Researcher: What catches my eye on this target is a tryptophan on a loop, side by side with a second one. The target is a nucleotidyltransferase from Actinomycetota, possibly only one domain of it, and the binder is a minibinder of 85 residues.

Target sequence: MTGPRRLNEPRPARVRADAGGRPLAVEGRAVEAVRESWLVEDRWWTDRPLRRRYWEVVTSDGSDVVVFRDLIAESWFAHRA
Starting binder sequence: NPPPKRPLTKEEFEKILELFREYRDGAMSIEEFLEKIMEVVAPKVDKEEFEALAEEFKEADERGEVDIEYFRAKLHRLIQKAAAS

Co-folded model of the target and the binder:
Amino acid sequence: MTGPRRLNEPRPARVRADAGGRPLAVEGRAVEAVRESWLVEDRWWTDRPLRRRYWEVVTSDGSDVVVFRDLIAESWFAHRA
Amino acid sequence: NPPPKRPLTKEEFEKILELFREYRDGAMSIEEFLEKIMEVVAPKVDKEEFEALAEEFKEADERGEVDIEYFRAKLHRLIQKAAAS
């Protein structure tokens, strides 16, 4: 019995960032460290390109959180930890 | 203004997109999916780092908590690390 999987998806997130786009707070929790940042580019050859700036951060409650800025829609999303 | 450098070809990224779709649609087991992804990205990614990511993804699959967009982002991270000299 196999069919399409039910999958988690990123959700819109409230992120405050500095002028350079570096996250300062996620959902009201201060960012205490940035572990990594990287660019994801995919599907550039199509009419539905993907361009995202990813940030892996530690917030004030000690949580590891992964957020991204959608560079086309200009909005923020978070993955579930 | 130099064009962006890509760590994989368009064709390689298209194959990865196809594999994501097959996994999402239930046409491919988690084990087959991870094996085929490795075949596309080897030898360009660090094997140990890929195996760690694959284990994380297998555990998420067992819990019904897979986020394909998260895996895509981490895979791209590994591919980019391998492209840096």

The tryptophan I mean is the target's Trp45, next to Trp44. What meets it, and what else does the binder hold?

Modeller: The binder's first helix covers it: Lys10, Phe13, Glu14 and Leu17 all pack there. The binder's last helix lies against target strands rich in charge, where Arg72 pairs with the target's Asp42, Glu69 with Arg52, and Arg77 with Glu36. Between these regions, the binder's Val66 and Ile68 rest on the target's Leu7. Everything said here about structure or binding comes out of a model; none of it has been measured.

Researcher: The first round puts proline in place of Glu14 and aspartate in place of Glu69. In the binder, Glu14 hydrogen-bonds to and packs on the target's Trp45, while Glu69 packs on Pro10 and pairs with Arg52. What happens?

Modeller: The pair is predicted to be strongly deleterious, so the parent sequence stays. Asp69 keeps both of its predecessor's contacts, but Pro14 touches nothing steadily, and Leu17 leaves Trp45. Proline tends to disrupt helices, which may be the trouble, though the round doesn't separate the two mutations.

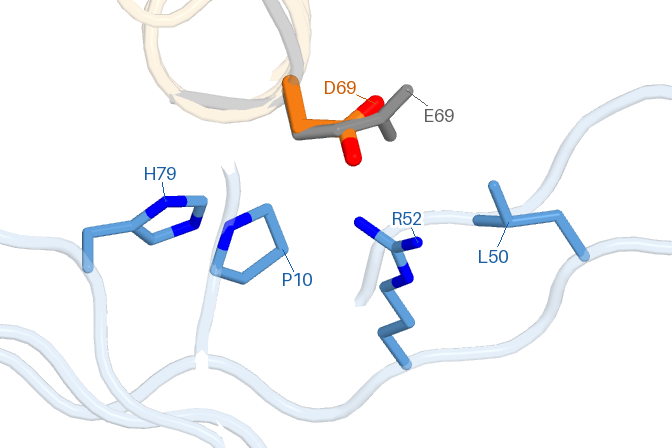
Close-up of aspartate in place of the binder's Glu69, with the old side chain in gray, the new one in orange and the target's Pro10, Leu50, Arg52 and His79 in blue. Only one of the repeated predictions is pictured each time, with dashes for its possible hydrogen bonds; a bond that most other predictions lack is treated as absent in the text.

Researcher: Next come glutamine in place of Arg72 and valine in place of Ala73, both on the last helix. Arg72 pairs with the target's Asp42 but sits near the like-charged Arg43. Ala73 packs on Tyr54, and its backbone hydrogen-bonds to Trp38. Does the parent sequence change?

Modeller: No, this round is predicted to be strongly deleterious. The model no longer places either residue reliably against the target, so there are no new contacts to read. Glutamine carries no charge to pair with Asp42, and that may contribute, but valine's added bulk arrives at the same time.

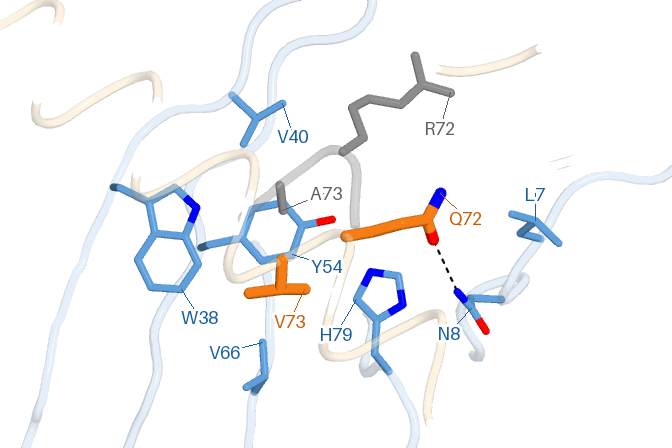
Close-up of valine in place of the binder's Ala73 and glutamine in place of Arg72, near the target's Trp38, Val40, Tyr54 and His79.

Researcher: Now aspartate in place of Arg24 and glutamate in place of Asp67. Arg24 shares a backbone-to-backbone hydrogen bond with the target's Arg5 and packs on Leu7; Asp67, in a loop, packs on Asn8 and hydrogen-bonds to His79.

Modeller: Strongly deleterious again, by prediction, and the parent sequence holds. Glu67 actually gains contacts, reaching the target's His79 and the backbone of Arg80. Asp24 has only a faint touch on Arg5, and Arg72 loses its salt bridge with Asp42. The shorter aspartate probably can't replace arginine's packing on Leu7.

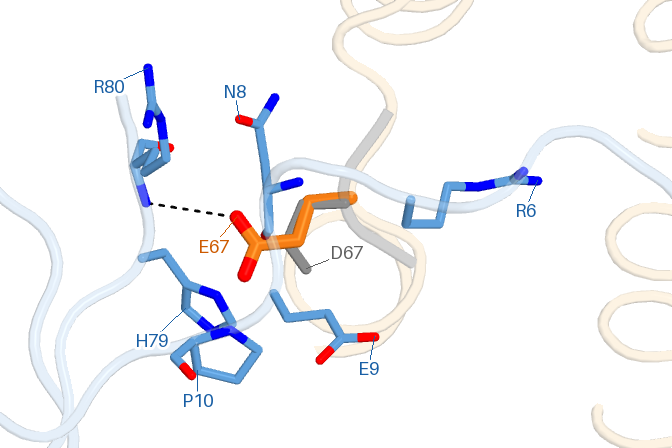
Close-up of glutamate in place of the binder's Asp67, near the target's Asn8, Glu9, His79 and Arg80.

Researcher: What about leucine in place of Ala73 with methionine in place of Arg77? Ala73 has the contacts already described, and Arg77 packs on the target's Glu36 and Trp38 and forms a salt bridge with Glu36.

Modeller: The model expects a strongly deleterious effect and loses a dependable placement for both residues. Methionine offers Glu36 neither a charge nor a hydrogen bond, a likely handicap, but leucine's extra size at position 73 could matter as much. The parent sequence is unchanged.

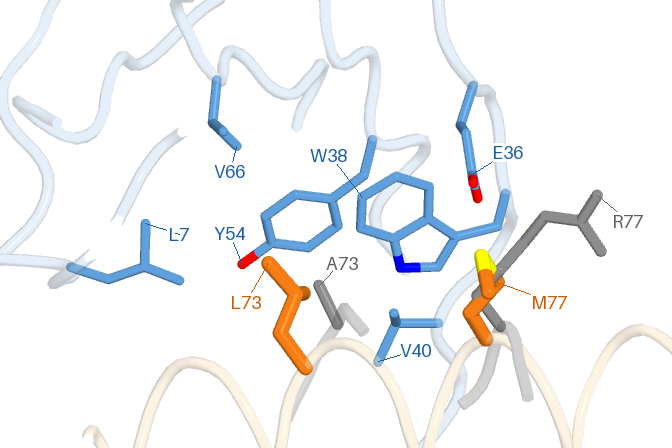
Close-up of leucine in place of the binder's Ala73 and methionine in place of Arg77, near the target's Glu36, Trp38, Val40 and Tyr54.

Researcher: The next round has tyrosine in place of Arg6 and methionine in place of Ala73. Arg6 packs on the target's Trp44 and pairs with Glu41.

Modeller: That combination is also predicted to be strongly deleterious and isn't kept. Yet Tyr6 still packs on Trp44 and hydrogen-bonds to the backbone of Glu41, while Met73 keeps the backbone bond to Trp38 and packs on Val40 and Tyr54. The binder's Pro3 even adds packing on Trp44. The lost salt bridge with Glu41 is a possible cost, but the contacts don't account for so large a drop.

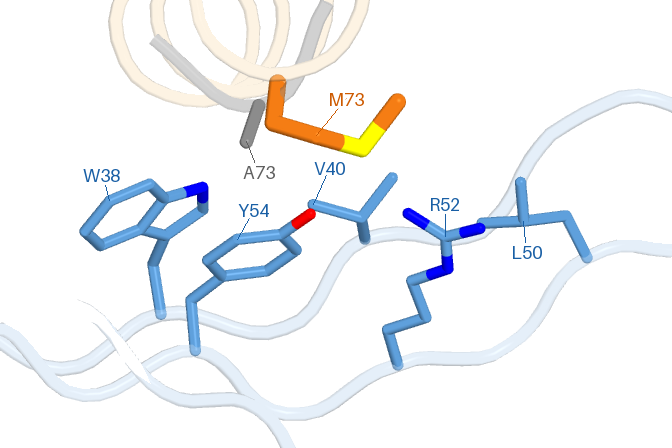
Close-up of methionine in place of the binder's Ala73, near the target's Trp38, Val40, Leu50 and Tyr54.

Researcher: Then glutamate in place of Gly64 and histidine in place of Asp67. Gly64 has no steady contact with the target; Asp67 still packs on Asn8 and hydrogen-bonds to His79.

Modeller: Predicted strongly deleterious, so it's set aside. Glu64 touches nothing steadily either. His67 packs on the target's Asn8 and Arg80 but drops the hydrogen bond to His79. The binder's Tyr70 gains one to Glu56, evidently not enough to compensate. Losing aspartate's negative charge beside the target's His79 and Arg80 may hurt.

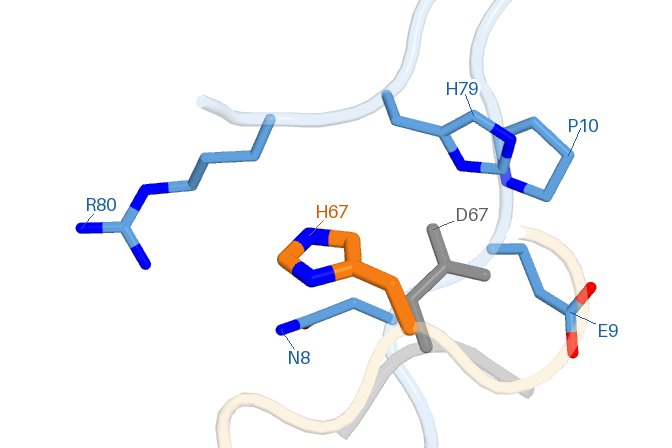
Close-up of histidine in place of the binder's Asp67, near the target's Asn8, Glu9, His79 and Arg80.

Researcher: Position 6 returns, with glutamate in place of Arg6, alongside leucine in place of Ala73. The old contacts are the same: Arg6 with the target's Trp44 and Glu41, Ala73 with Trp38 and Tyr54.

Modeller: The parent sequence survives, because this round is predicted to be strongly deleterious. Neither new residue is placed with any confidence. Glutamate would bring a negative charge toward the target's negative Glu41, a plausible source of repulsion, though the leucine can't be excluded.

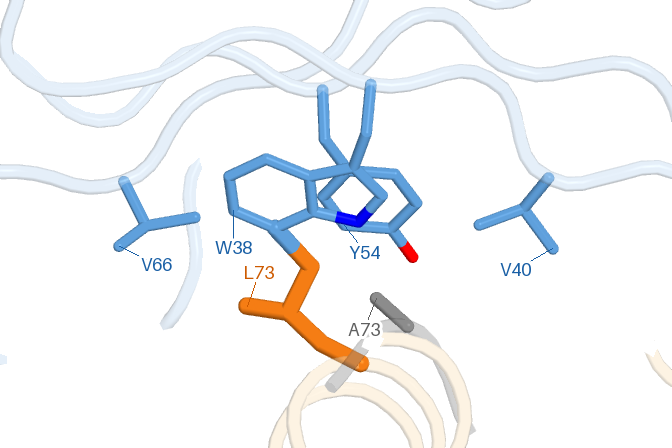
Close-up of leucine in place of the binder's Ala73, near the target's Trp38, Val40, Tyr54 and Val66.

Researcher: Next, leucine in place of Val66 and valine in place of Ala73. Val66 packs on the target's Leu7 and shares a backbone-to-backbone hydrogen bond with Asn8.

Modeller: A strongly deleterious result is predicted here too, with no trustworthy position for either side chain and no change of parent. Both mutations add bulk where the binder already sits close to the target, so crowding is a reasonable guess, but the round can't say at which position.

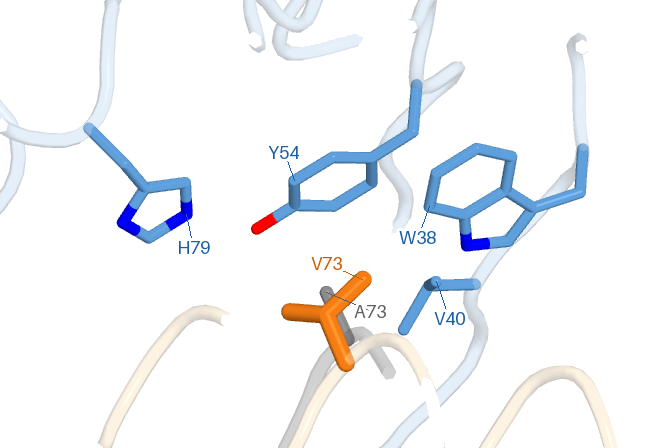
Close-up of valine in place of the binder's Ala73, near the target's Trp38, Val40, Tyr54 and His79.

Researcher: Now tyrosine in place of Lys10 and asparagine in place of His76. Lys10 packs on the target's Trp45. His76 packs on Val40 and Asp42 and hydrogen-bonds to Asp42.

Modeller: The pair is predicted to be strongly deleterious and goes no further. Tyr10 still packs on Trp45, Asn76 keeps only Val40, and the binder's Asp67 gains packing on His79. A small polar asparagine may be a poor match for nonpolar Val40, but the contacts leave the size of the loss largely unexplained.

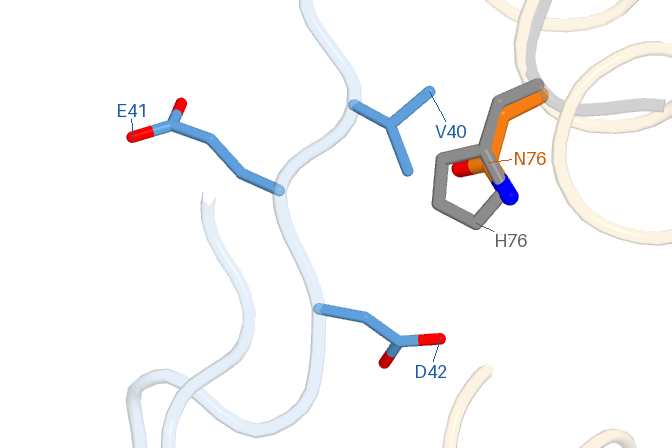
Close-up of asparagine in place of the binder's His76, near the target's Val40, Glu41 and Asp42.

Researcher: This round has proline in place of Asp67 and alanine in place of Glu69. Asp67 bonds to the target's His79 and packs on Asn8; Glu69 packs on Pro10 and pairs with Arg52.

Modeller: Both old roles vanish, and the outcome is predicted to be strongly deleterious, leaving the parent sequence in place. Pro67 and Ala69 make only glancing contact. Nearby, Glu65 loses its backbone bond to the target's Asn8 and Val66 its packing on Leu7; farther off, Arg6 loses Glu41. Neither new side chain can supply the lost polar contacts, which probably weakens this edge.

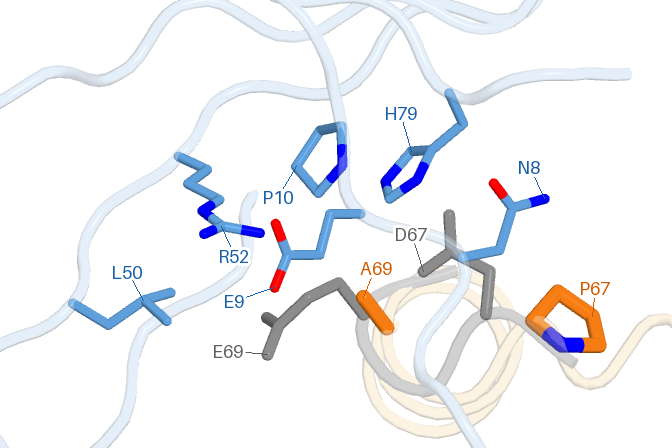
Close-up of alanine in place of the binder's Glu69 and proline in place of Asp67, near the target's Asn8, Pro10, Arg52 and His79.

Researcher: Next are leucine in place of Ile68 and leucine in place of Tyr70. Ile68 packs on the target's Leu7, and Tyr70 packs on Val66 and His79.

Modeller: Together they are predicted to be beneficial, by a plain margin, and the doubly changed binder becomes the parent sequence. Leu68 still packs on Leu7, and Leu70 on the target's Val66 and His79. Arg72 adds packing on Leu50 but comes near like-charged Arg52, and Lys74 loses its salt bridge with Glu56. Nonpolar leucine may suit Leu7 and Val66, but the contacts don't show clearly where the gain comes from.

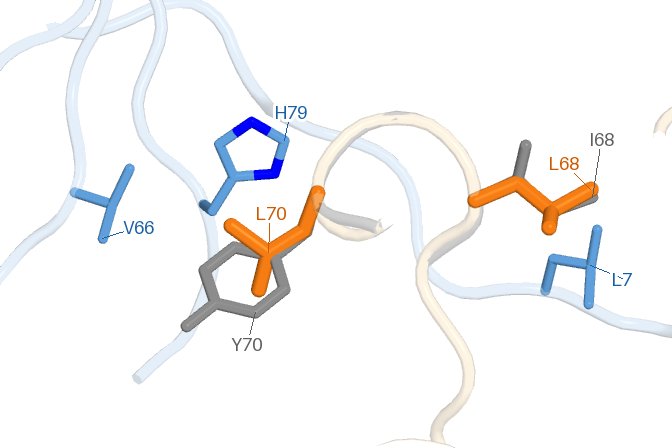
Close-up of leucine in place of the binder's Tyr70 and leucine in place of Ile68, near the target's Leu7, Val66 and His79.

Researcher: On that new parent, isoleucine replaces His76 and alanine replaces Ile79. His76 is the residue that packs on the target's Val40 and Asp42 and bonds to Asp42; Ile79 has no steady contact.

Modeller: This round is predicted to be beneficial, again plainly, so both mutations carry forward. Ile76 only grazes the target's Leu39, Val40 and Glu41, and Ala79 still touches nothing steadily. Lys5 now packs on Leu39, Phe13 on Asp42 and Asp67 on Glu9, while Glu14 gives up Trp45 and Leu17 gives up Arg43. A nonpolar side chain near Leu39 and Val40 is a sensible match, but the contacts alone don't explain the gain.

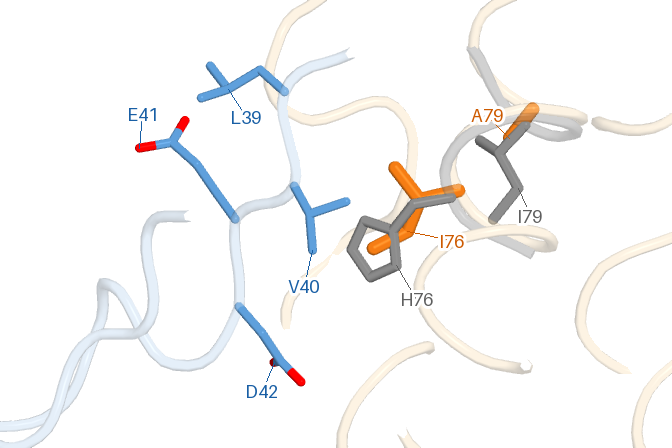
Close-up of isoleucine in place of the binder's His76 and alanine in place of Ile79, near the target's Leu39, Val40, Glu41 and Asp42.

Researcher: Now isoleucine in place of Ala27 and asparagine in place of Asp61. Ala27 grazes the target's Met1, and Asp61 forms a salt bridge with Arg5.

Modeller: Effectively neutral, the model predicts, so the parent sequence stays. Ile27 grazes Met1 just as before, and Asn61, without a charge, only brushes Arg5. Asp67 and Arg72 lose some packing, on Glu9 and Asp42. The salt bridge with Arg5 seems to contribute little, perhaps because the binder's backbone also holds that arginine.

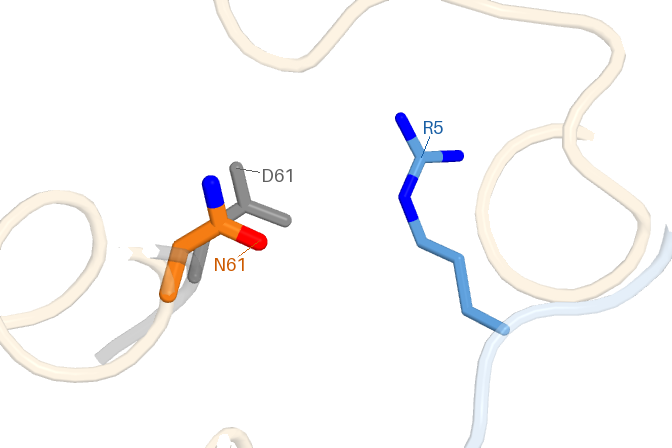
Close-up of asparagine in place of the binder's Asp61, near the target's Arg5.

Researcher: Next, isoleucine in place of Met28 and glutamate in place of Lys81. Met28 offers its backbone to the target's Arg5, and Lys81 pairs with Glu36.

Modeller: The prediction is neutral, and nothing is adopted. Ile28 keeps the backbone bond, as expected when the side chain isn't making it. Glu81 now sits near the like-charged Glu36, and Arg77 loses its salt bridge there, yet the overall result hardly moves. The contacts don't say why that is tolerated.

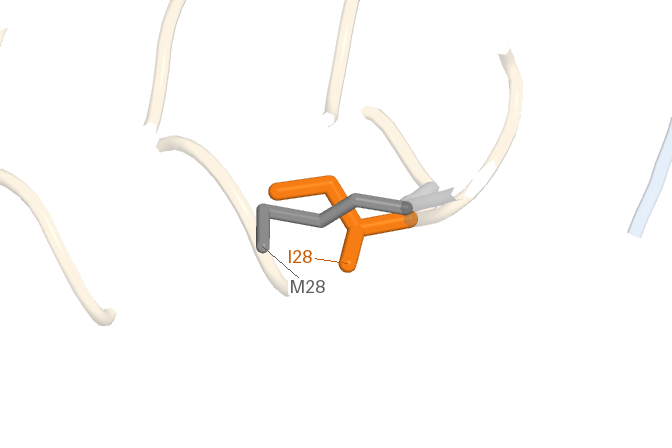
Close-up of isoleucine in place of the binder's Met28, with no target residue close enough to be drawn.

Researcher: What of lysine in place of Phe13 and leucine in place of Gly26? Phe13 packs on the target's Asp42, Trp44 and Trp45, while Gly26 lightly brushes the stretch from Met1 to Arg5.

Modeller: It's predicted to be neutral, with the parent sequence retained. Lys13 loses Trp44 but keeps Trp45 and forms a salt bridge with Asp42; Leu26 packs on Pro4 and Arg5. Elsewhere Ala73 gains packing on Trp38, while Lys81 loses its pairing with Glu36. Lysine's new charge pairing may offset the lost aromatic contact.

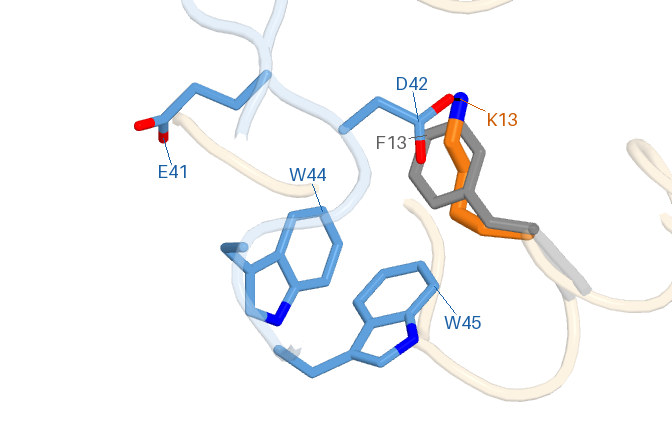
Close-up of lysine in place of the binder's Phe13, near the target's Glu41, Asp42, Trp44 and Trp45.

Researcher: Then arginine in place of Lys10 and threonine in place of Ala27. Lys10 packs on the target's Trp45, and Ala27 barely reaches Met1.

Modeller: No real shift: the round is predicted to be neutral and isn't carried forward. Arg10 packs on Trp45 as lysine does, and Thr27 has no steady contact. Swapping one long, positively charged side chain for another plausibly changes little.

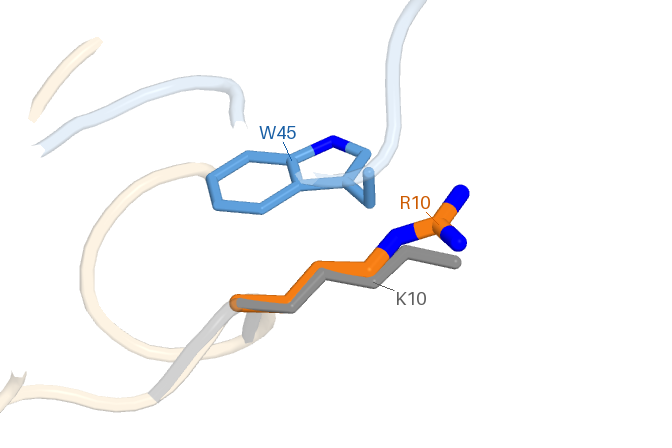
Close-up of arginine in place of the binder's Lys10, near the target's Trp45.

Researcher: Tryptophan in place of Phe13 comes next, with leucine in place of Met28. Phe13 touches the target's Asp42, Trp44 and Trp45; Met28 has its backbone bond to Arg5.

Modeller: This too is predicted to be neutral, so the parent sequence remains. Trp13 packs on the same three target residues, Leu28 keeps the backbone bond, and Ala73 gains packing on Trp38. One aromatic side chain appears to do the other's job.

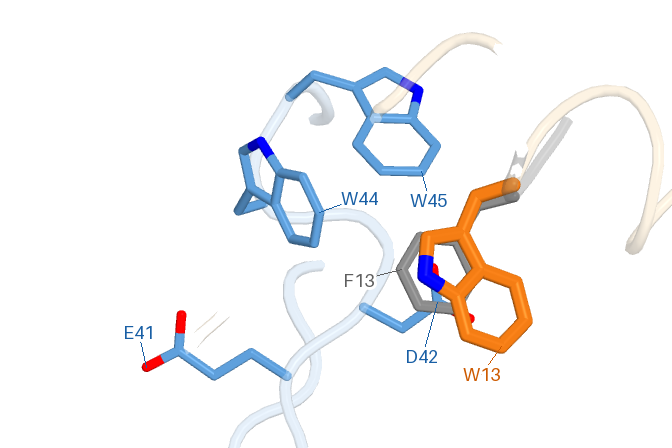
Close-up of tryptophan in place of the binder's Phe13, near the target's Glu41, Asp42, Trp44 and Trp45.

Researcher: And isoleucine in place of Met28 with tyrosine in place of Arg77? In the current parent, Arg77 packs on the target's Glu36 and Trp38 and pairs with both Glu36 and Glu56.

Modeller: Neutral once more, according to the prediction, and the parent sequence is kept. Ile28 holds its backbone bond. Tyr77 still packs on Glu36 and Trp38 and hydrogen-bonds to Glu36, although Lys81 loses its salt bridge there. Tyrosine's polar group and aromatic ring may stand in for much of what arginine does.

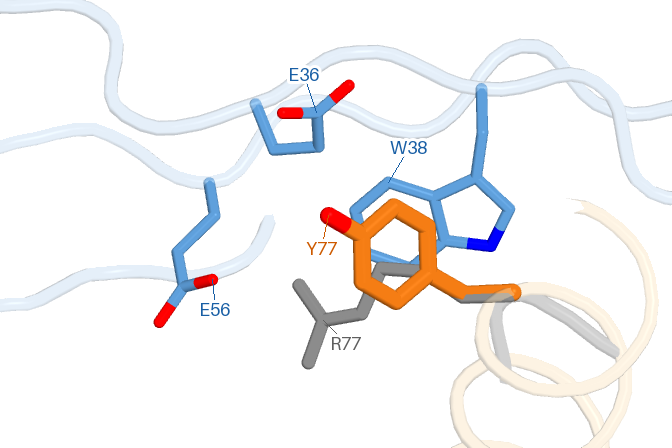
Close-up of tyrosine in place of the binder's Arg77, near the target's Glu36, Trp38 and Glu56.

Researcher: Where does that leave the best design?

Modeller: It is the parent sequence with four mutations: leucine at 68 and 70, isoleucine at 76 and alanine at 79. It is predicted to be far better than the start, with a confidently modelled interface.

Final binder sequence: NPPPKRPLTKEEFEKILELFREYRDGAMSIEEFLEKIMEVVAPKVDKEEFEALAEEFKEADERGEVDLELFRAKLIRLAQKAAAS

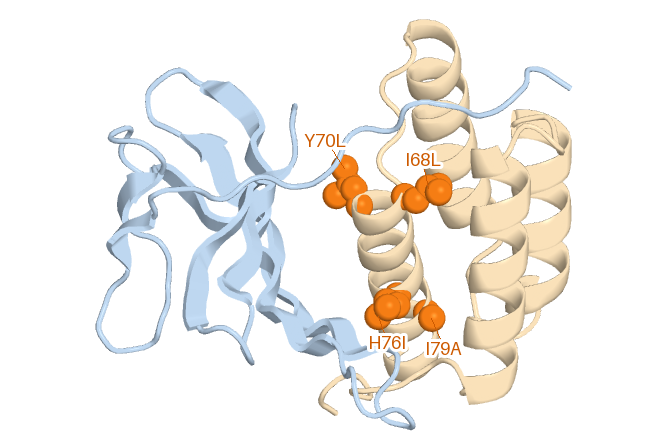
The whole final complex, with the target in pale blue, the binder in pale orange and the side chains that differ from the start as orange spheres.

Researcher: So what does this target want from a binder?

Modeller: The predictions favor a small residue at position 73, against the target's Trp38 and Tyr54. Valine, leucine and methionine there appear only in strongly deleterious rounds, though always beside another mutation. They also favor keeping Asp67 near His79, since glutamate, histidine and proline fare badly in its place, with the same caveat. Glu69 facing Arg52, Arg72 facing Asp42 and Arg6 facing Glu41 look worth keeping as charge partners, but no round tests any of them alone.

Leucines at 68 and 70 suit the nonpolar patch of Leu7 and Val66, and isoleucine at 76 is favored near Leu39 and Val40, where asparagine sits in a failing pair. Each gain comes from a pair, so the credit stays shared.

Other places are forgiving. Against Trp45, position 13 accepts phenylalanine, tryptophan or lysine, and position 10 accepts lysine or arginine. Position 77 tolerates tyrosine, which still bonds to Glu36, whereas methionine belongs to a failing pair. Position 28 works through its backbone, so several nonpolar side chains serve. What the predictions advise against is bulk at 73, proline within the first helix, and a negative charge at position 6 facing Glu41, the last two being inferences from paired mutations.